# Side-chain swaps in an antibody Fv against the DolP BON domain

Target, the BON domain of the *Haemophilus influenzae* outer membrane lipoprotein DolP: DDETLEFKVENAVEKDAQIKAEGRVNAVSYNGRVLLIGQVPNSDVKDTATALAKGVEGVNEVYNELTVSP

Starting Fv: VH: QVQLVQSGAEVKKPGSSVKVSCKASGYTFNNAIIHWVRQAPGQGLEWMGEIVTIFDARDYNQRFKGRVTITADESTSTAYMELSSLRSEDTAVYYCARRTENSERYFDIWGQGTLVTVSS VL: DIVMTQTPLSLSVTPGQPASISCRSSQSLVRYNGYSNLHWYLQKPGQSPQLLIYEASNRASGVPDRFSGSGSGTDFTLKISRVEAEDVGVYYCMQTLSRLVTFGQGTKLEIK

A model of the two together, with the target as the first chain:
């Protein structure tokens, strides 16, 4: 279900050391479409968050609206 | 300043429907998460549902048994809540509220509220 | 549904005295990342609710430091160290762990 997928995506994204240390990511999911909101330290980490979210089983699309906040 | 401005008070008869609008100003409405909460006179707050505008995705409190419809118009930055088959117990102030754009999960901006009175 | 239970439902407080409001949830509000999905709002007479405390213990911008929140898991407390006339209204706890958002019943604070 969507709440379970949100949990899995958030967990997967926060395995990245920079996101865990310097960011905070929340996921909102509807039928495999995932919106990422929150803060990350730079645009490379923002792109990494998208890649990590896409790697989670059940994710079909990722909409990355994370803000870059150094 | 970011604001949510709601439509004016309404008086309705039982069995009819009401549609309350909630217009956002001061920001873009492309990824908003808008919630609707009501409060009957002298009573507490009751969550009705939400819309995630980027997905056009809605989720509702089952207590309303399909009587609530939440929509949004991105071009006008306006969310709507329609409650059908109105009953006297639906008399309440209806609020829209925005979930913060940050990772936190609280509501940071509330509309001023819209009184809907249902009487015969 | 996550049931939120506030106690007391009503308080009458002499100005300058402390006040304490309890909120209990039917299940833990902590996500795996440690954040509590419990927030406190004040609804002053005739107004929309306004945020006081987010994630159990963080004071929202512009909120006086006489307001504090504590707790974790299922038991949460809002404290006002010295009640002032402007603090009159109804206090609500709100959980956002679940998509189905729920509120406590409210605690009405009046000045004695």
């Amino acid at each position: 279900d969507d709440e379970t997928l949100e949990f899995k995506v958030e967990n997967a994204v926060e395995k990245d050391a920079q996101i865990k240390a310097e960011g905070r990511v929340n996921a909102v999911s509807y039928n495999g479409r995932v919106l990422l909101i929150g803060q990350v330290p730079n645009s490379d980490v923002k792109d990494t968050a998208t890649a990590l979210a896409k790697g989670v089983e059940g994710v079909n699309e990722v909409y990355n609206e994370l803000t870059v906040s150094p | 300043q970011v604001q949510l401005v709601q439509s004016g008070a309404e008086v309705k008869k039982p069995g009819s429907s009401v549609k309350v609008s909630c217009k956002a100003s001061g920001y873009t409405f492309n990824n908003a998460i808008i919630h609707w909460v009501r409060q009957a006179p002298g009573q507490g707050l009751e969550w009705m549902g939400e819309i995630v505008t980027i997905f056009d995705a809605r989720d509702y409190n089952q207590r309303f048994k399909g009587r609530v419809t939440i929509t949004a118009d991105e071009s006008t930055s306006t969310a709507y809540m329609e409650l059908s088959s109105l009953r006297s117990e639906d008399t309440a102030v209806y609020y829209c509220a925005r979930r913060t754009e940050n990772s936190e999960r609280y509501f940071d901006i509330w509309g001023q509220g819209t009184l809907v009175t249902v009487s015969s | 549904d996550i049931v939120m239970t506030q106690t007391p439902l009503s308080l009458s407080v002499t100005p300058g005295q402390p006040a304490s409001i309890s909120c209990r949830s039917s299940q833990s509000l902590v996500r795996y990342n440690g954040y509590s999905n419990l927030h406190w709002y004040l609804q002053k007479p005739g107004q929309s609710p306004q945020l006081l405390i987010y994630e159990a213990s963080n004071r929202a911008s512009g909120v006086p430091d006489r307001f504090s929140g504590s707790g974790s898991g299922t038991d949460f407390t809002l404290k006002i160290s010295r009640v002032e006339a402007e603090d009159v209204g109804v206090y609500y706890c709100m959980q956002t762990l679940s998509r189905l958002v729920t509120f406590g019943q409210g605690t009405k604070l009046e000045i004695k």

Binder residues carry H: or L: for the heavy or light chain and are numbered sequentially along each; target residues have no prefix. The site spans strands and an acidic helical stretch. On the strands, Tyr30, Leu35 and Tyr63 form a largely hydrophobic patch facing CDR-H2, while polar Arg24, Asn26 and Gln39 face CDR-H3. The helical residues Asp2, Glu6 and Glu10 pair with light-chain arginines.

All structures and outcomes here are computed predictions of the interface, not measurements.

## Step 1: L:Tyr35 to Gln

The L:Tyr35 to Gln variant is predicted to bind slightly less avidly than the starting design, which remains the current lead. In CDR-L1, the tyrosine rests against Arg24. Glutamine keeps that contact and adds a hydrogen bond, but several CDR-H2 contacts with Tyr30 disappear. A flat ring may support the arginine better than a flexible amide does.

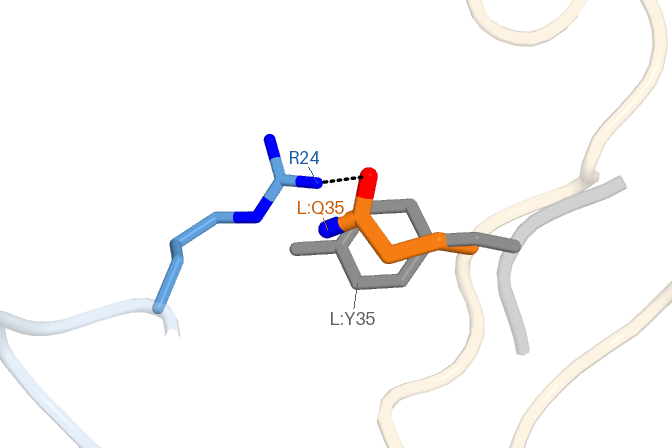
L:Tyr35 to Gln beside Arg24, with the old side chain in gray, the new one in orange and the target in blue. These views use one predicted model apiece and draw its polar contacts as dashes; the description keeps to bonds found in a majority of the models.

## Step 2: L:Glu55 to Gln

For L:Glu55 to Gln, we expect weaker binding than the current lead's. This CDR-L2 swap preserves size but removes the charge, reducing a salt bridge with Arg24 to a hydrogen bond. Although contacts also shift elsewhere, the result suggests that Arg24 prefers an acidic partner, and glutamate stays.

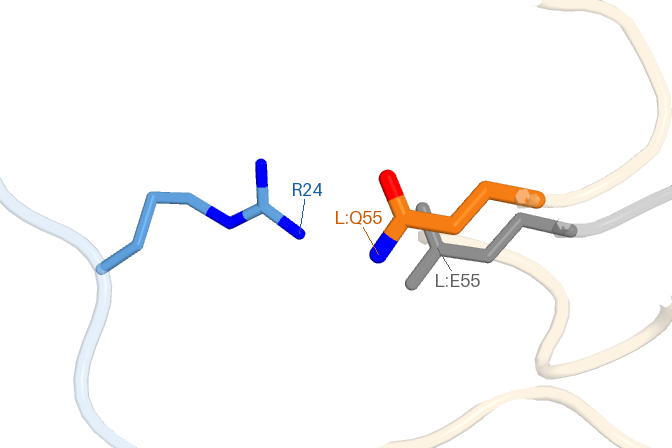
L:Glu55 to Gln, shown with Arg24.

## Step 3: L:Tyr32 to His

The prediction for L:Tyr32 to His is better binding, and the variant becomes the current lead. The CDR-L1 tyrosine lies against the helical residues Phe7 and Asn11. Histidine retains both and also hydrogen-bonds to Glu10, while H:Arg105 gains a bond to Asn26. A compact polar ring plausibly suits this acidic surface.

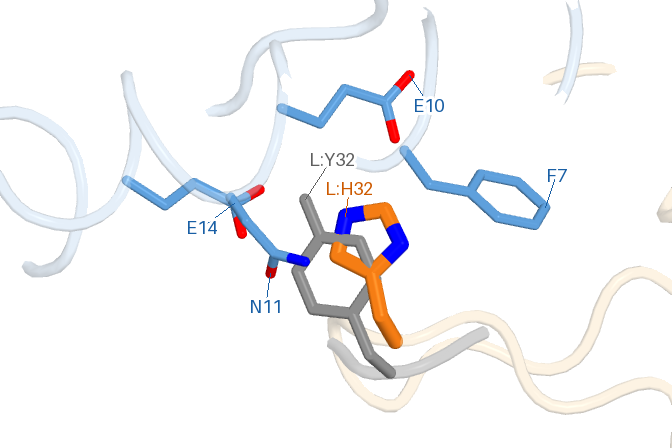
L:Tyr32 to His among Phe7, Glu10, Asn11 and Glu14.

## Step 4: H:Ala57 to Trp

Swapping H:Ala57 to Trp produces modelled binding about equal to the current lead's, so alanine stays. In CDR-H2, alanine touches only Tyr30, whereas tryptophan also reaches Val28, Arg33, Val34, Leu35 and Tyr63. However, H:Glu50 and H:Val52 lose contacts with Tyr30, and H:Ile54 leaves Tyr63. The large ring may simply replace what its neighbours supplied.

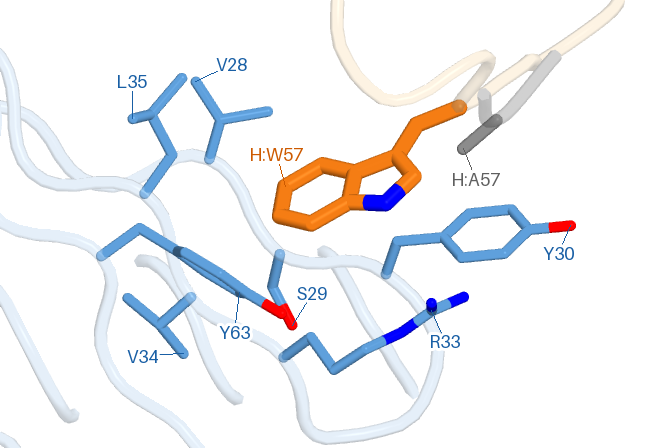
H:Ala57 to Trp, with target residues including Val28, Tyr30, Leu35 and Tyr63.

## Step 5: H:Arg99 to Ser

The H:Arg99 to Ser variant is expected to bind far less avidly than the current lead and is dropped. The CDR-H3 arginine hydrogen-bonds to Asn26, while serine makes no lasting target contact. CDR-H2 also loses contacts with Tyr30 as new ones form at Val28. The long side chain may therefore help seat the heavy chain as well as reach Asn26.

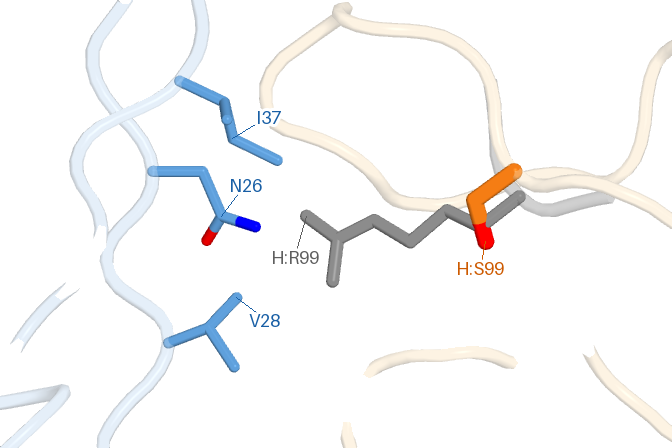
H:Arg99 to Ser near Asn26, Val28 and Ile37.

## Step 6: H:Phe55 to Leu

For H:Phe55 to Leu, we expect stronger binding than the current lead's, and the swap is carried forward. Leucine preserves this CDR-H2 position's packing against Tyr30, Arg33, Leu35 and Tyr63, and its backbone hydrogen bond to Arg33. It gives up Val34, while neighbouring H:Ile54 gains Glu65. The smaller hydrophobic side chain perhaps lets the loop settle more comfortably.

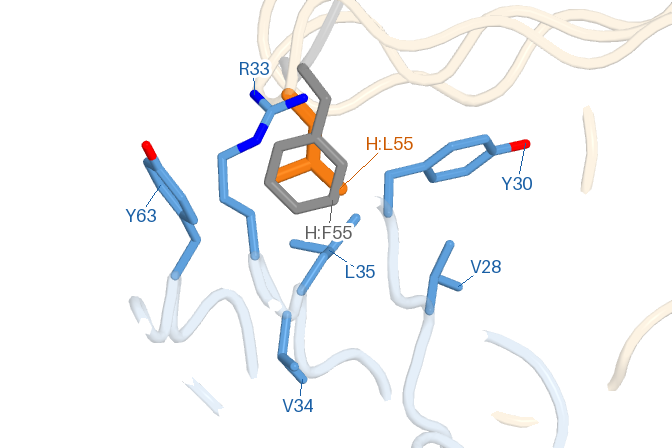
H:Phe55 to Leu, with target residues including Tyr30, Arg33, Leu35 and Tyr63.

## Step 7: H:Asn102 to Asp

The prediction for H:Asn102 to Asp is slightly worse binding, so asparagine stays. Both side chains hydrogen-bond from CDR-H3 to Gln39, but aspartate no longer packs against it, and the bond from H:Arg105 to Asn26 disappears. A charge facing a neutral amide may not repay the cost of shedding water.

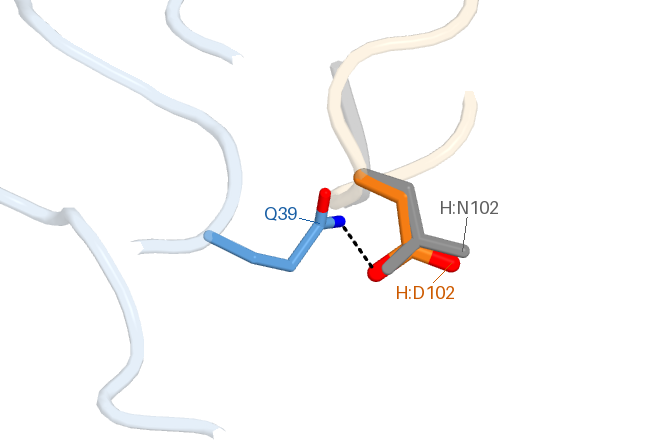
H:Asn102 to Asp beside Gln39.

## Step 8: L:Asn33 to Tyr

Swapping L:Asn33 to Tyr produces looser predicted binding than the current lead's, and the swap is discarded. The CDR-L1 asparagine only grazes Glu14 and Arg24. Tyrosine hydrogen-bonds to the Lys20 backbone, but CDR-H3 loses bonds to Gln39 and Asn26, and L:His32 leaves Phe7. Accommodating the ring seems to disturb more useful contacts.

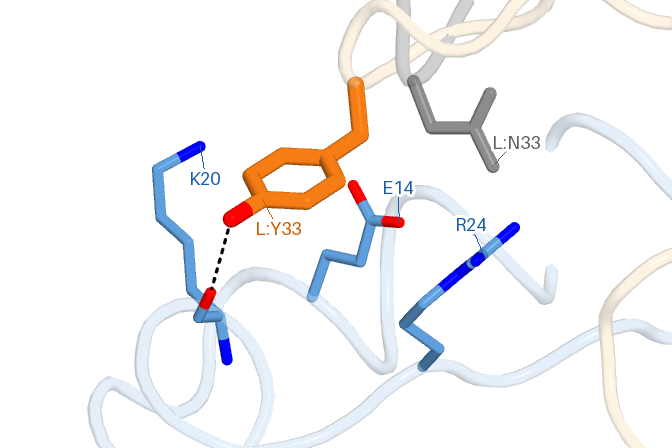
L:Asn33 to Tyr, shown with Glu14, Lys20 and Arg24.

## Step 9: H:Ala32 to Thr

The H:Ala32 to Thr variant is predicted to bind slightly more avidly than the current lead and replaces it. Neither residue at this CDR-H1 position touches the target consistently, and H:Arg105 loses its bond to Asn26. The contacts do not explain the gain.

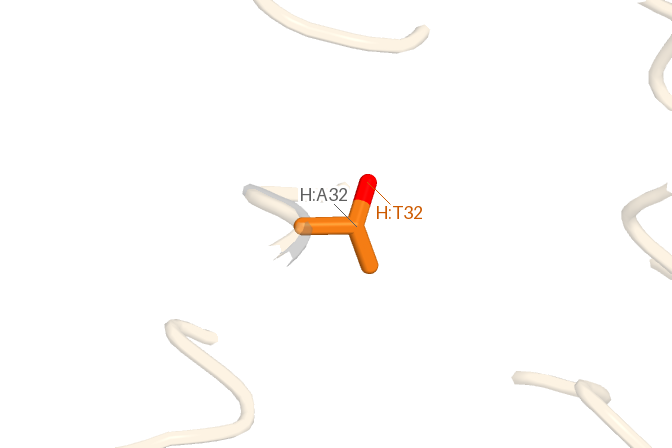
H:Ala32 to Thr, with no target residue close enough to draw.

## Step 10: H:Glu101 to Pro

For H:Glu101 to Pro, we expect binding on par with the current lead's, and glutamate is retained. Either residue merely brushes Ile37 and Gly38. Elsewhere in CDR-H3, H:Arg105 regains its bond to Asn26 as H:Asn102 loses its bond to Gln39, changes that may cancel.

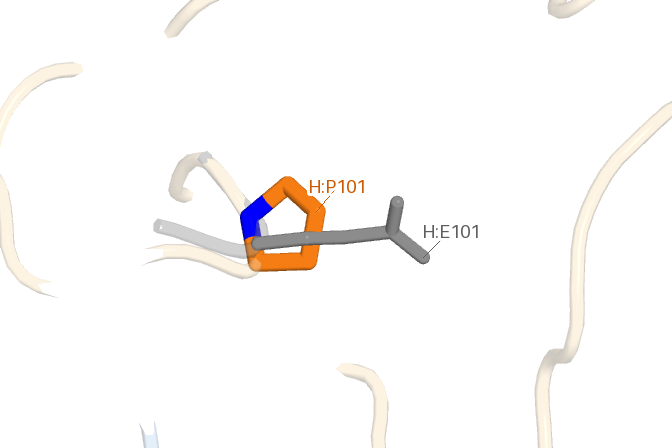
H:Glu101 to Pro, with no target residue near enough to appear.

## Step 11: H:Ile33 to Phe

The prediction for H:Ile33 to Phe is worse binding, leaving the current lead unchanged. The CDR-H1 isoleucine scarcely reaches Val28, Leu35 and Ile37, and phenylalanine packs against all of them. Yet H:Asn31 loses its hold on Glu65, and H:Ile54 leaves Tyr63. The added bulk may push these neighbours off the strands.

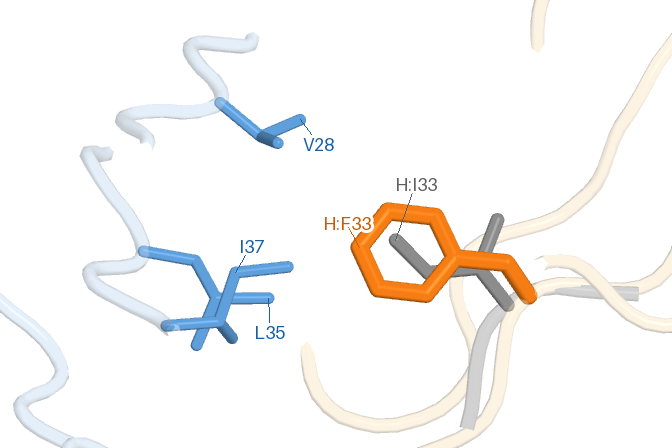
H:Ile33 to Phe facing Val28, Leu35 and Ile37.

## Step 12: H:Asp59 to Leu

Swapping H:Asp59 to Leu produces roughly equivalent computed binding, so aspartate stays. Both CDR-H2 side chains lie against Tyr30, suggesting that this contact does not depend on charge. Added contacts from L:Arg99 to Glu3 and Tyr30 bring no clear benefit.

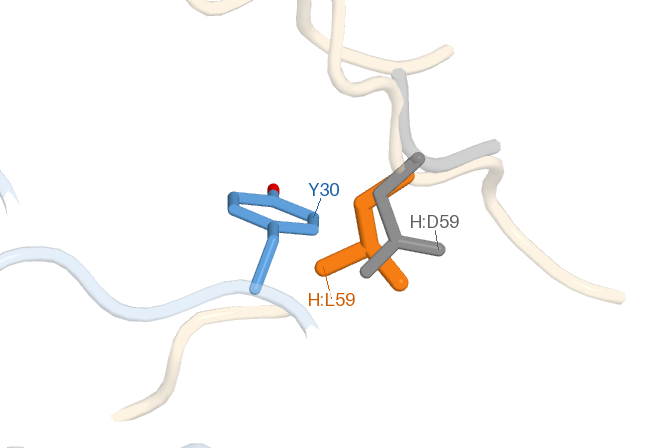
H:Asp59 to Leu beside Tyr30.

## Step 13: H:Ile54 to Asn

The H:Ile54 to Asn variant is predicted to bind less avidly than the current lead and is set aside. Isoleucine sits against Leu35, Tyr63 and Glu65, whereas asparagine holds no stable contact. Adjacent H:Leu55 also loses Tyr30 and Arg33. A polar amide appears poorly suited to holding CDR-H2 on this hydrophobic patch.

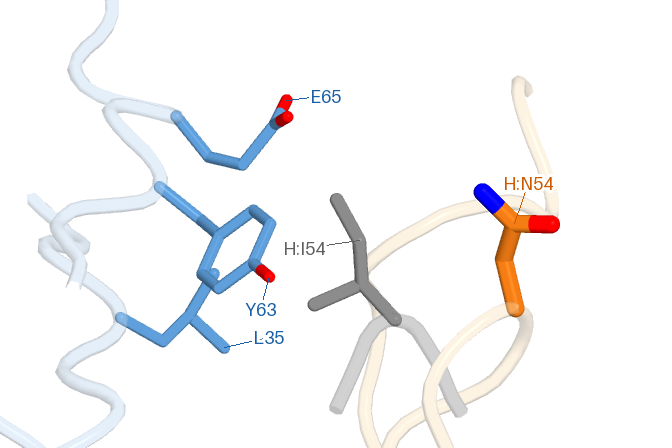
H:Ile54 to Asn, shown with Leu35, Tyr63 and Glu65.

## Step 14: H:Asn31 to Thr

For H:Asn31 to Thr, we expect binding similar to the current lead's, and asparagine is kept. In CDR-H1, asparagine both touches Glu65 and hydrogen-bonds to it. Threonine keeps only the packing, which suggests that the bond contributes little.

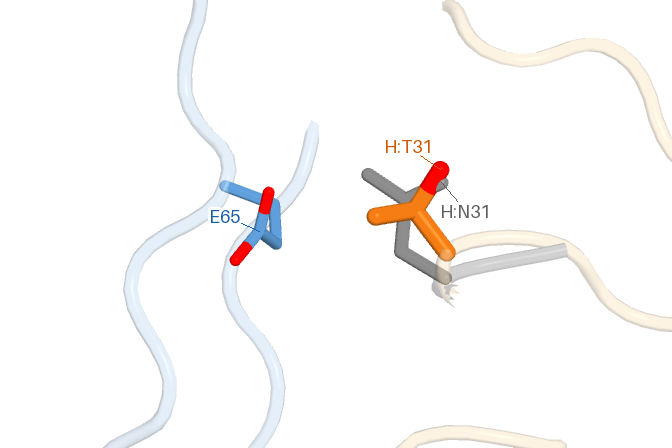
H:Asn31 to Thr beside Glu65.

## The final design and what the target wants

The best design combines L:Tyr32 to His, H:Phe55 to Leu and H:Ala32 to Thr. Its interface is modelled with confidence, and it is predicted to bind far better than the starting Fv.

Final Fv: VH: QVQLVQSGAEVKKPGSSVKVSCKASGYTFNNTIIHWVRQAPGQGLEWMGEIVTILDARDYNQRFKGRVTITADESTSTAYMELSSLRSEDTAVYYCARRTENSERYFDIWGQGTLVTVSS VL: DIVMTQTPLSLSVTPGQPASISCRSSQSLVRHNGYSNLHWYLQKPGQSPQLLIYEASNRASGVPDRFSGSGSGTDFTLKISRVEAEDVGVYYCMQTLSRLVTFGQGTKLEIK

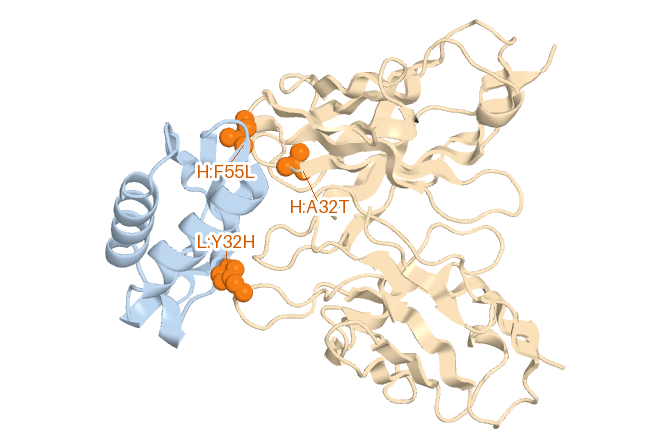
The final complex, with the target in pale blue, the binder in pale orange and the side chains that differ from the start as orange spheres.

On the strands, the predictions favor medium-sized aliphatic side chains, H:Ile54 and H:Leu55, over the patch formed by Tyr30, Leu35 and Tyr63. They favor the long reach of H:Arg99 to Asn26 and an acid at L:Glu55 for Arg24, with milder preferences for the ring of L:Tyr35, neutral H:Asn102 and H:Thr32. On the helical side, they favor a small hydrogen-bonding ring, L:His32, beside Glu10. The salt bridges from H:Glu104, L:Arg31 and L:Arg99 persist, although no swap tests them.

The predictions argue against shortening H:Arg99, neutralising L:Glu55, making H:Ile54 polar, or placing large rings at H:Ile33 and L:Asn33. At this site, extra bulk that gains contacts at the expense of existing ones brings no predicted benefit.